# Designing a nanobody against a DUF86 protein

The target is a bacterial DUF86 domain-containing protein: MSEERILLDYLNDIFESITDIREFISGISREDFFRDKKTIKAVVKSLEVIGEAAGKIPHDVREIYSEIPWQDTIAMRNRLTHEYFGVDLDIIWQTIEEDLPPLEKTVKRMIEEKA

The starting nanobody binder, numbered sequentially along its chain: EVQLVESGGGLVQAGGSLRLFCAASGFTFRPGAYAWLRQAPGKRREWVALINPDDKTNYADSVKDRFTISRDNAKNTVSLQMNSLKPEDTAIYFCARRVTLFRDLWGQGTQVTVSS

Predicted structure:
């Protein structure tokens, strides 16, 4: 498996996880999300995959696509696994609304340029 | 514009008390998660205290039972009451707000110096 193929696998993990999150919350309100334990768990798992996969992206690639806040994207996994330190559902919801769309756009472009 | 400004730092004798304040703008429509962190000379920045949007609080072991974080939503401020101060508490104290999982907002910091 080539280094380019491995990179594409991680990029696809990110892109598919964002798409999954969008589907999981499709048609539900913020308040509905807060009450939906299954959806919350699915979203949290998908966010963890995004952070983990981002950590696997080579540093030279990250520097080329600097519009992605790589350090913060990678730190997201640790922030989720350290729930005790203030990760809450409002922050998760706002991350989905504000941060995932620009990440998705750039990751899609990365996949197209490497494919 | 979103800003955090710390105040209340200064010089205090060991065993004394100080109250730090963090004023926030642009967040008046909903409660946020706020944290205090500190950085002593030559050391890495460390977490001190956290207040969640539901007002639940958490503290680093080194400050537990001496420091109290609180929030005044009407004034859009967060404070840190620091009691029984030790020379080890000397540091620049930063207020931070977690906006999203991707973004934390930081203040400029306020110096706290505890003399023995």
């Amino acid at each position: 498996m080539s280094e380019e193929r491995i990179l594409l696998d991680y990029l696809n993990d990110i892109f598919e996880s964002i798409t999954d999150i969008r589907e999981f919350i499709s048609g539900i309100s913020r308040e509905d999300f807060f009450r939906d334990k299954k959806t919350i768990k699915a979203v949290v798992k998908s966010l963890e995959v995004i952070g983990e996969a981002a950590g696997k992206i080579p540093h030279d690639v990250r520097e080329i696509y600097s519009e992605i806040p790589w350090q913060d994207t990678i730190a997201m996994r640790n922030r989720l696994t350290h729930e005790y330190f203030g990760v809450d559902l409002d922050i998760i919801w706002q991350t989905i609304e504000e941060d995932l769309p620009p990440l998705e756009k750039t990751v899609k472009r990365m996949i197209e340029e490497k494919a | 514009e979103v800003q955090l400004v710390e105040s209340g730092g200064g010089l205090v004798q060991a065993g004394g008390s100080l109250r730090l304040f963090c004023a926030a703008s642009g967040f008046t429509f909903r409660p946020g998660a706020y944290a205090w962190l500190r950085q002593a000379p030559g050391k890495r920045r460390e977490w001190v205290a956290l207040i969640n949007p539901d007002d639940k609080t958490n503290y680093a072991d080194s400050v537990k039972d001496r420091f109290t974080i609180s929030r005044d939503n009407a004034k859009n401020t967060v404070s840190l009451q620091m009691n029984s101060l030790k020379p080890e508490d000397t540091a620049i104290y930063f207020c931070a707000r977690r906006v999203t999982l991707f973004r934390d907002l930081w203040g400029q910091g306020t110096q706290v110096t505890v003399s023995s």

Every structure here, and every gain, loss or tie, is a computed estimate rather than a measurement.

## 1. D54G and F102V

Do the replacements D54G and F102V affect binding?

Result: They seem to, as predicted binding improves. In CDR3, F102 lies against target T73, M76, T95, D99 and L103, whereas the smaller valine meets only D72 and D99. Position 54 in CDR2 makes no lasting contact either way, so contacts do not explain the gain. Both replacements enter the template, the best design so far.

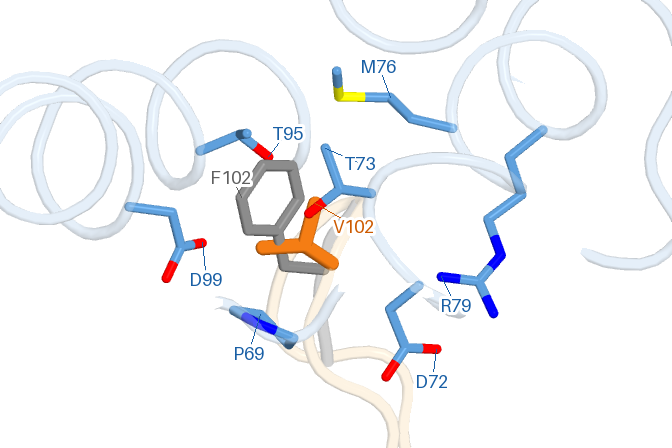
F102V near target D72, M76 and D99, with the old side chain gray, the new one orange and target residues blue. These views use one predicted model apiece and draw its polar contacts as dashes; the description keeps to bonds found in a majority of the models.

## 2. Y34F, N52Y, V99I and T100P

Is the variant with Y34F, N52Y, V99I and T100P a gain, a loss or neutral?

Result: A predicted loss, with no reliable pose. The first three positions only graze the target, but T100 rests on target Q94, T95 and D99 and hydrogen-bonds to D99. Proline lacks that hydroxyl and restricts the backbone, making it a plausible but unproven cause.

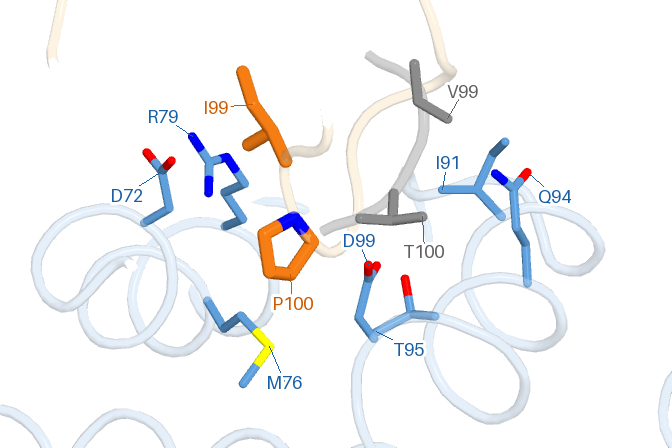
T100P and V99I near target I91, Q94, T95 and D99.

## 3. P53S and D104F

Would P53S with D104F leave binding unaffected?

Result: No, it is expected to drop, and the pose becomes uncertain. In the template, P53 in CDR2 leans on target D88, and D104 in CDR3 forms a salt bridge with target R79. Serine is more flexible than proline, and phenylalanine cannot pair charges.

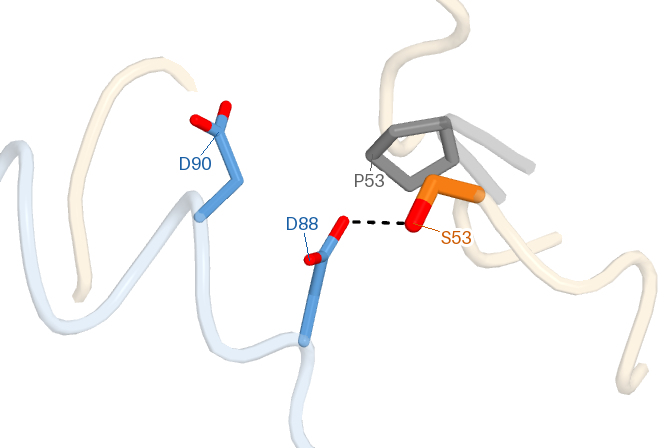
P53S near target D88 and D90.

## 4. R30H, T100K, L101N and V102E

Would a variant with R30H, T100K, L101N and V102E bind less well than the template?

Result: Yes, far less well in the prediction, which finds no convincing pose. L101 normally nestles among target M76, L80, I91 and T95, a largely greasy pocket unlikely to suit asparagine. Glutamate at 102 could repel target D72 and D99. The side chains linking R30 to target E98 and T100 to target D99 also go.

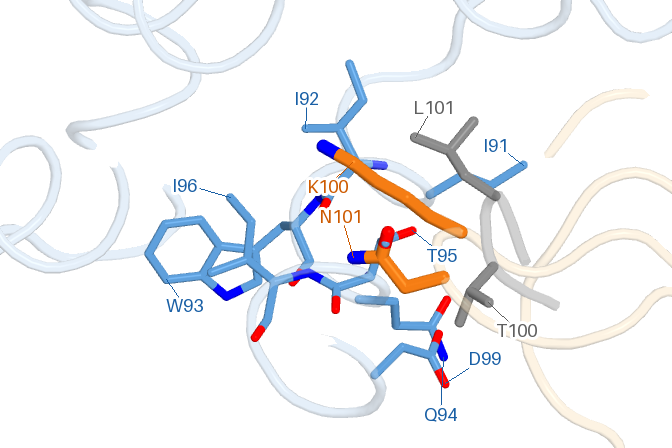
L101N and T100K overlaid on the template's pose, near target I91, T95 and D99.

## 5. P53S and V102G

Does pairing P53S with V102G affect binding?

Result: It seems to: modelled binding weakens sharply, without a dependable pose. Glycine has no side chain to lay against target D72 and D99, and serine removes the ring resting on target D88. Together they may leave both loops too loose.

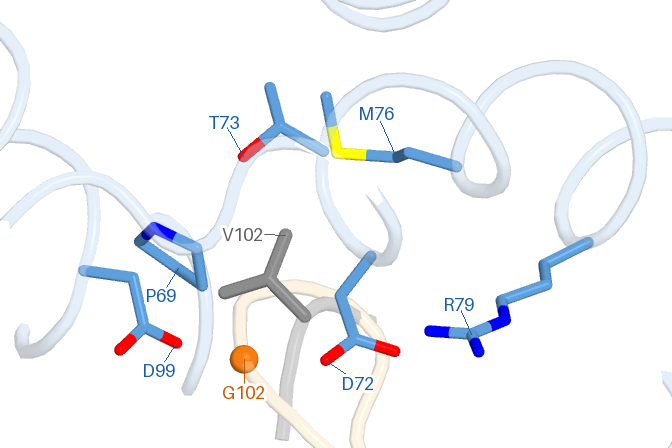
V102G overlaid on the template's pose, near target D72 and D99.

## 6. D104F

Is D104F alone a gain, a loss or neutral?

Result: A computed loss, and the binder cannot be placed with confidence. This variant isolates position 104, suggesting that the template depends on its salt bridge to target R79.

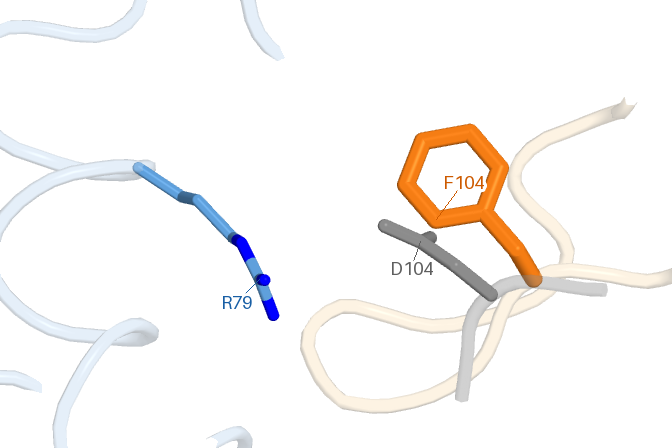
D104F beside target R79.

## 7. R103Y and D104H

Would binding be unaffected by R103Y and D104H?

Result: No, it is predicted to fall steeply, leaving no trustworthy pose. R103 pairs with target E98 and D99, and D104 with target R79. Tyrosine and a mostly neutral histidine probably cannot replace these complementary charges.

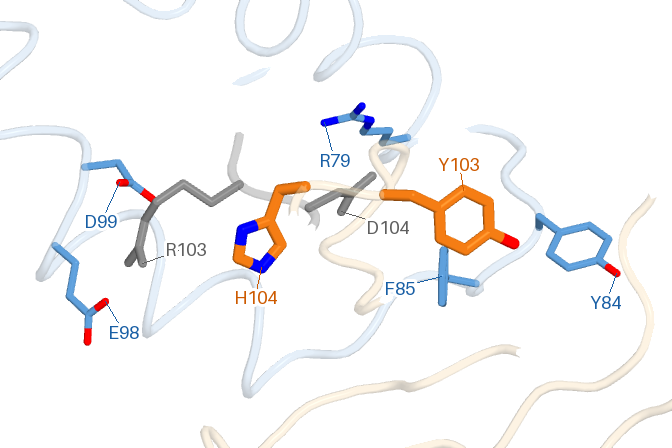
R103Y and D104H overlaid on the template's pose, near target R79, E98 and D99.

## 8. L101Y

Would the L101Y variant bind less well than the template?

Result: No, about as well by prediction. Tyrosine keeps the backbone hydrogen bonds to target R79 and T95 and the packing against M76, L80 and I91. It trades packing on target T95 for R79 and I92 and hydrogen-bonds to the backbone of G86 and D88. The extra bonds bring no clear benefit, and leucine stays.

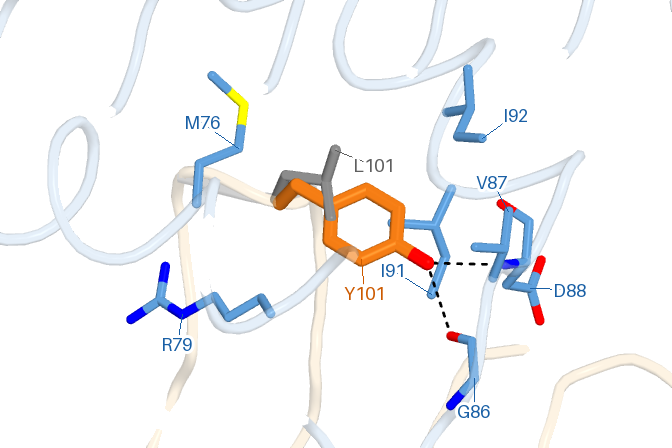
L101Y among target M76, G86, D88, I91 and I92.

## 9. A33T, K56N, R98P and D104F

Do A33T, K56N, R98P and D104F together affect binding?

Result: They seem to, as computed binding improves, and all four join the template. In CDR1, position 33 swaps contact with target F85 for a hydrogen bond to D88. N56 brushes target Y84. Proline at 98 keeps contact with target F85 and I91, giving up a salt bridge to E83 but removing a positive charge beside R79. F104 now lies against that arginine.

Elsewhere, W47, N58 and V102 gain contacts with target F85, Y84 and P69 respectively, while R103 loses its bridge to target D99. D104F is unfavorable alone, so perhaps the aspartate matters less once binder R98 no longer crowds target R79.

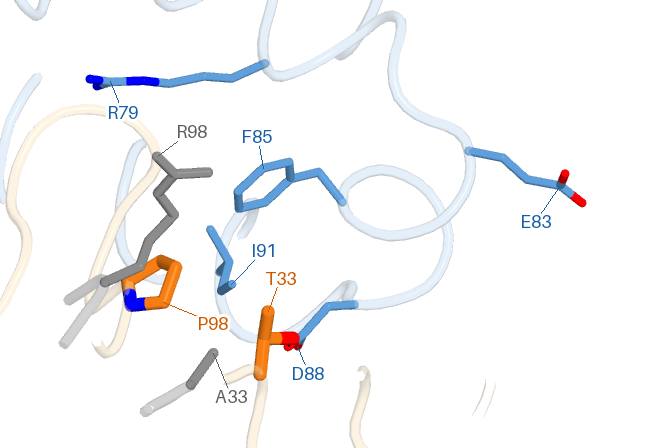
R98P and A33T near target R79, F85, D88 and I91.

## 10. N52S, P53L, N56Y and F104W

Do N52S, P53L, N56Y and F104W amount to a gain, a loss or neither?

Result: A predicted loss. Tryptophan still lies on target R79, and R103 regains target D99, but the three CDR2 positions lose touch with target Y84, V87 and D88. T33 loses its hydrogen bond, and W47 and L50 leave target F85. This side of the interface appears to loosen.

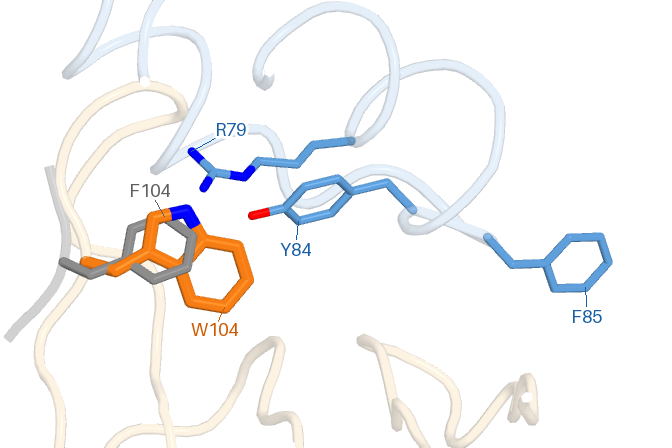
F104W near target R79, Y84 and F85.

## 11. L50F, V99I, T100K and R103I

Would L50F, V99I, T100K and R103I leave binding unchanged?

Result: No, it is expected to drop greatly, and no credible pose emerges. Phenylalanine may crowd target Y84 and F85, where L50 fits, while V99 has only glancing contacts to lose. The variant also removes the T100 hydroxyl that bonds to target D99 and the R103 charge that pairs with target E98.

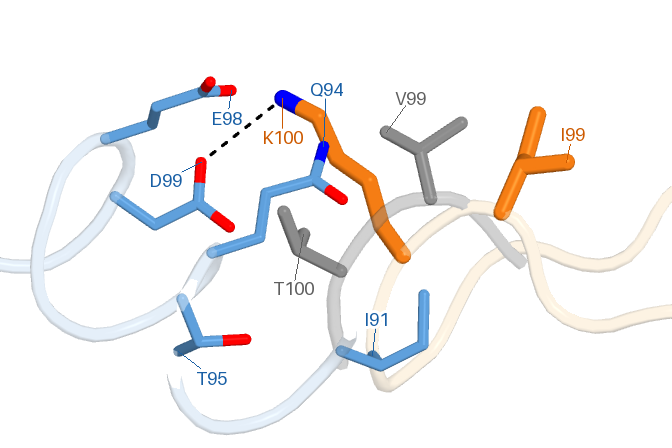
T100K and V99I near target Q94, T95 and D99.

## 12. L50F, P53R, V102D and R103L

Would a variant with L50F, P53R, V102D and R103L bind less well?

Result: Yes, much less well in the model, with the pose unresolved. V102 sits against target P69, M76 and D99, where aspartate would bring a like charge toward D99 just as R103's positive charge disappears. Bulkier residues at 50 and 53 may also disturb the fit against target Y84, F85 and D88.

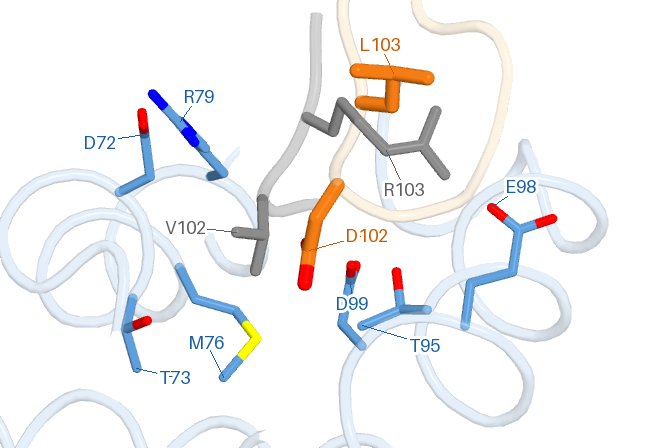
V102D and R103L overlaid on the template's pose, near target M76, E98 and D99.

## 13. P31T

Does P31T affect binding?

Result: It seems to: predicted binding improves greatly, and T31 joins the template. Neither residue at this CDR1 position holds a contact with the target. However, T33 now reaches target I91, A35 meets target F85, and framework W47 meets target Y84. Removing proline may let the loop settle and seat its neighbors better.

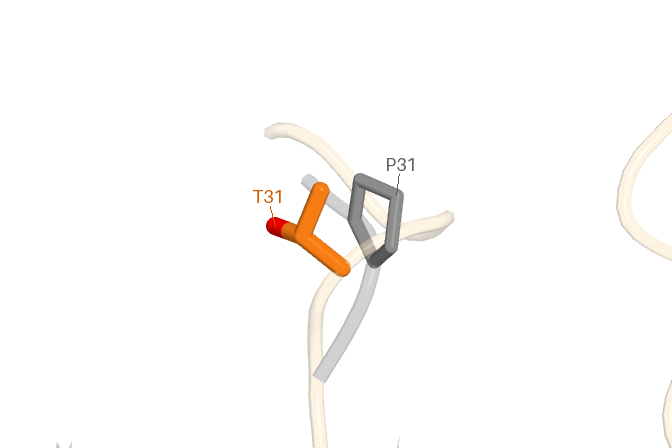
P31T, with no target residue close enough to be drawn.

## 14. N58Y

Is N58Y a gain, a loss or neutral?

Result: A large predicted loss. N58 in CDR2 touches target Y84, and tyrosine adds E83, but W47 loses its hold on target F85. In this template, the larger ring may displace a more valuable contact.

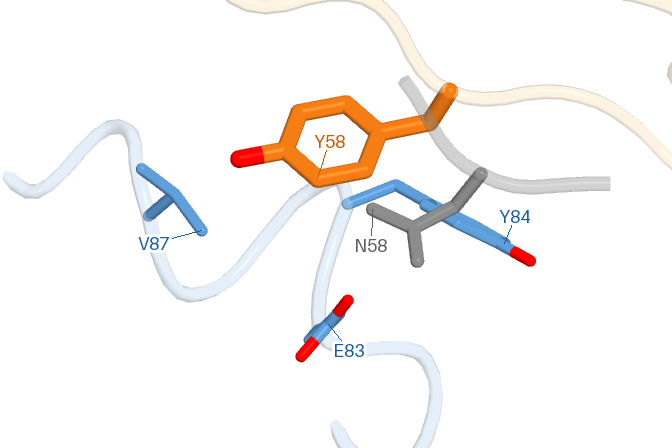
N58Y near target E83, Y84 and V87.

## 15. Y34M and N58Y

Would Y34M with N58Y leave binding unaffected?

Result: No, it is predicted to rise, and both enter the template. Y58 now lies against target Y84 and V87, and W47 keeps target F85, although N52 loses target V87. Y34M is the only difference from the previous variant, yet position 34 has no stable target contact. It presumably acts within the nanobody, helping Y58 fit.

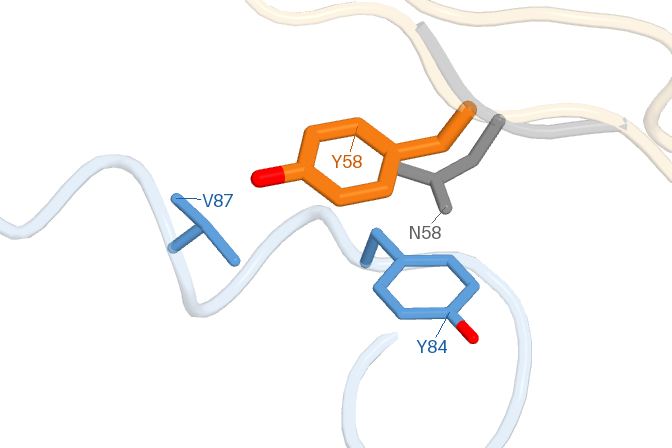
N58Y beside target Y84 and V87.

## 16. T33V, T100Y, L101M and V102W

Would a variant with T33V, T100Y, L101M and V102W bind less well?

Result: Yes, far less well by prediction, with no reliable pose. Valine cannot make T33's hydrogen bond to target D88, and tyrosine is probably too long to reproduce T100's bond to target D99. Methionine changes the fit near target M76 and L80, and tryptophan may crowd P69 and D72. Their separate effects are unknown.

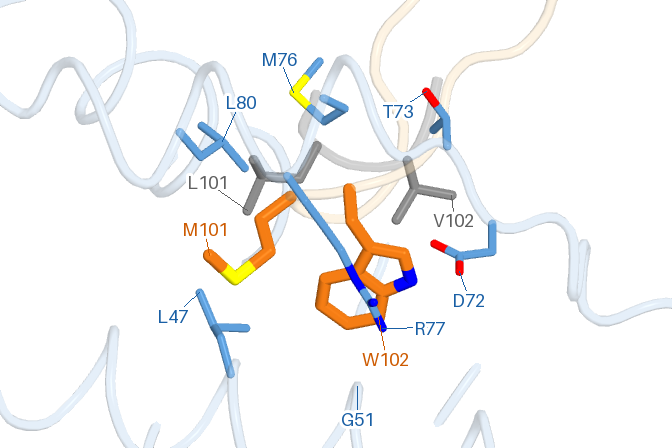
L101M and V102W near target D72, M76 and L80.

## 17. L101W and F104W

Do L101W and F104W affect binding?

Result: They seem to, as modelled binding weakens greatly. W101 keeps leucine's contacts and adds target L47 and R79, but W104 retains only F85, losing R79. L50 and N52 gain target Y84 and V87, and T33 gains a backbone bond to target D88. Yet T33 no longer packs against target D88 or I91, and A35 leaves target F85. The two large rings may shift the binder out of its close fit.

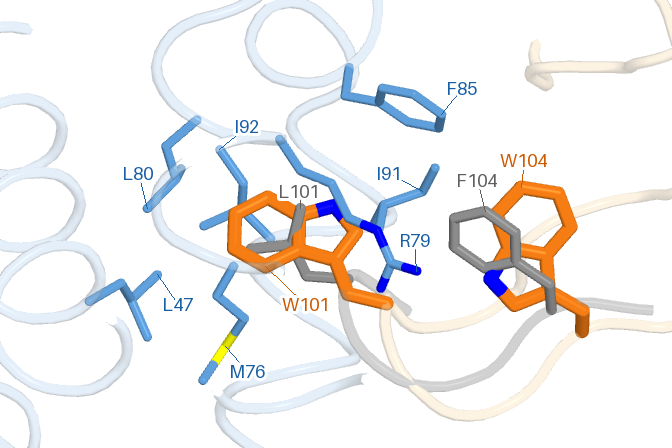
L101W and F104W near target L47, M76, R79, F85 and I91.

## What this target wants

Variant 15 is the best design, predicted to bind far better than the start through a confidently modelled interface. It carries P31T, A33T, Y34M, D54G, K56N, N58Y, R98P, F102V and D104F.

Its sequence: EVQLVESGGGLVQAGGSLRLFCAASGFTFRTGTMAWLRQAPGKRREWVALINPGDNTYYADSVKDRFTISRDNAKNTVSLQMNSLKPEDTAIYFCARPVTLVRFLWGQGTQVTVSS

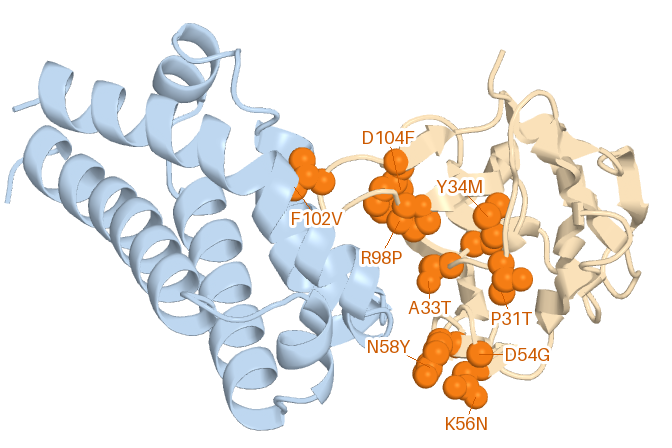
The final complex, with the target pale blue, the binder pale orange and side chains that differ from the start as orange spheres.

The predictions favor a hydrophobic anchor at binder position 101, among target M76, L80, I91, I92 and T95, with backbone hydrogen bonds to R79 and T95. Leucine serves, and tyrosine is tolerated. Beside it, they favor threonine at 100 to bond with target D99 and a compact valine at 102.

Target Y84, F85 and V87 form a second patch, covered by binder A35, W47, L50, Y58, P98 and F104, while binder T33 and P53 hold target D88. Context matters here: F104 is favored only alongside the changes at 33, 56 and 98, and Y58 only with M34. Threonine at 31 helps without touching the target.

The predictions disfavor variants that put acid or glycine at 102, replace P53, T100 or R103, or place tryptophan at 101, 102 or 104. These changes all come in combinations, so they are cautions rather than isolated effects. Overall, the models reward a close fit across both patches more than added bulk.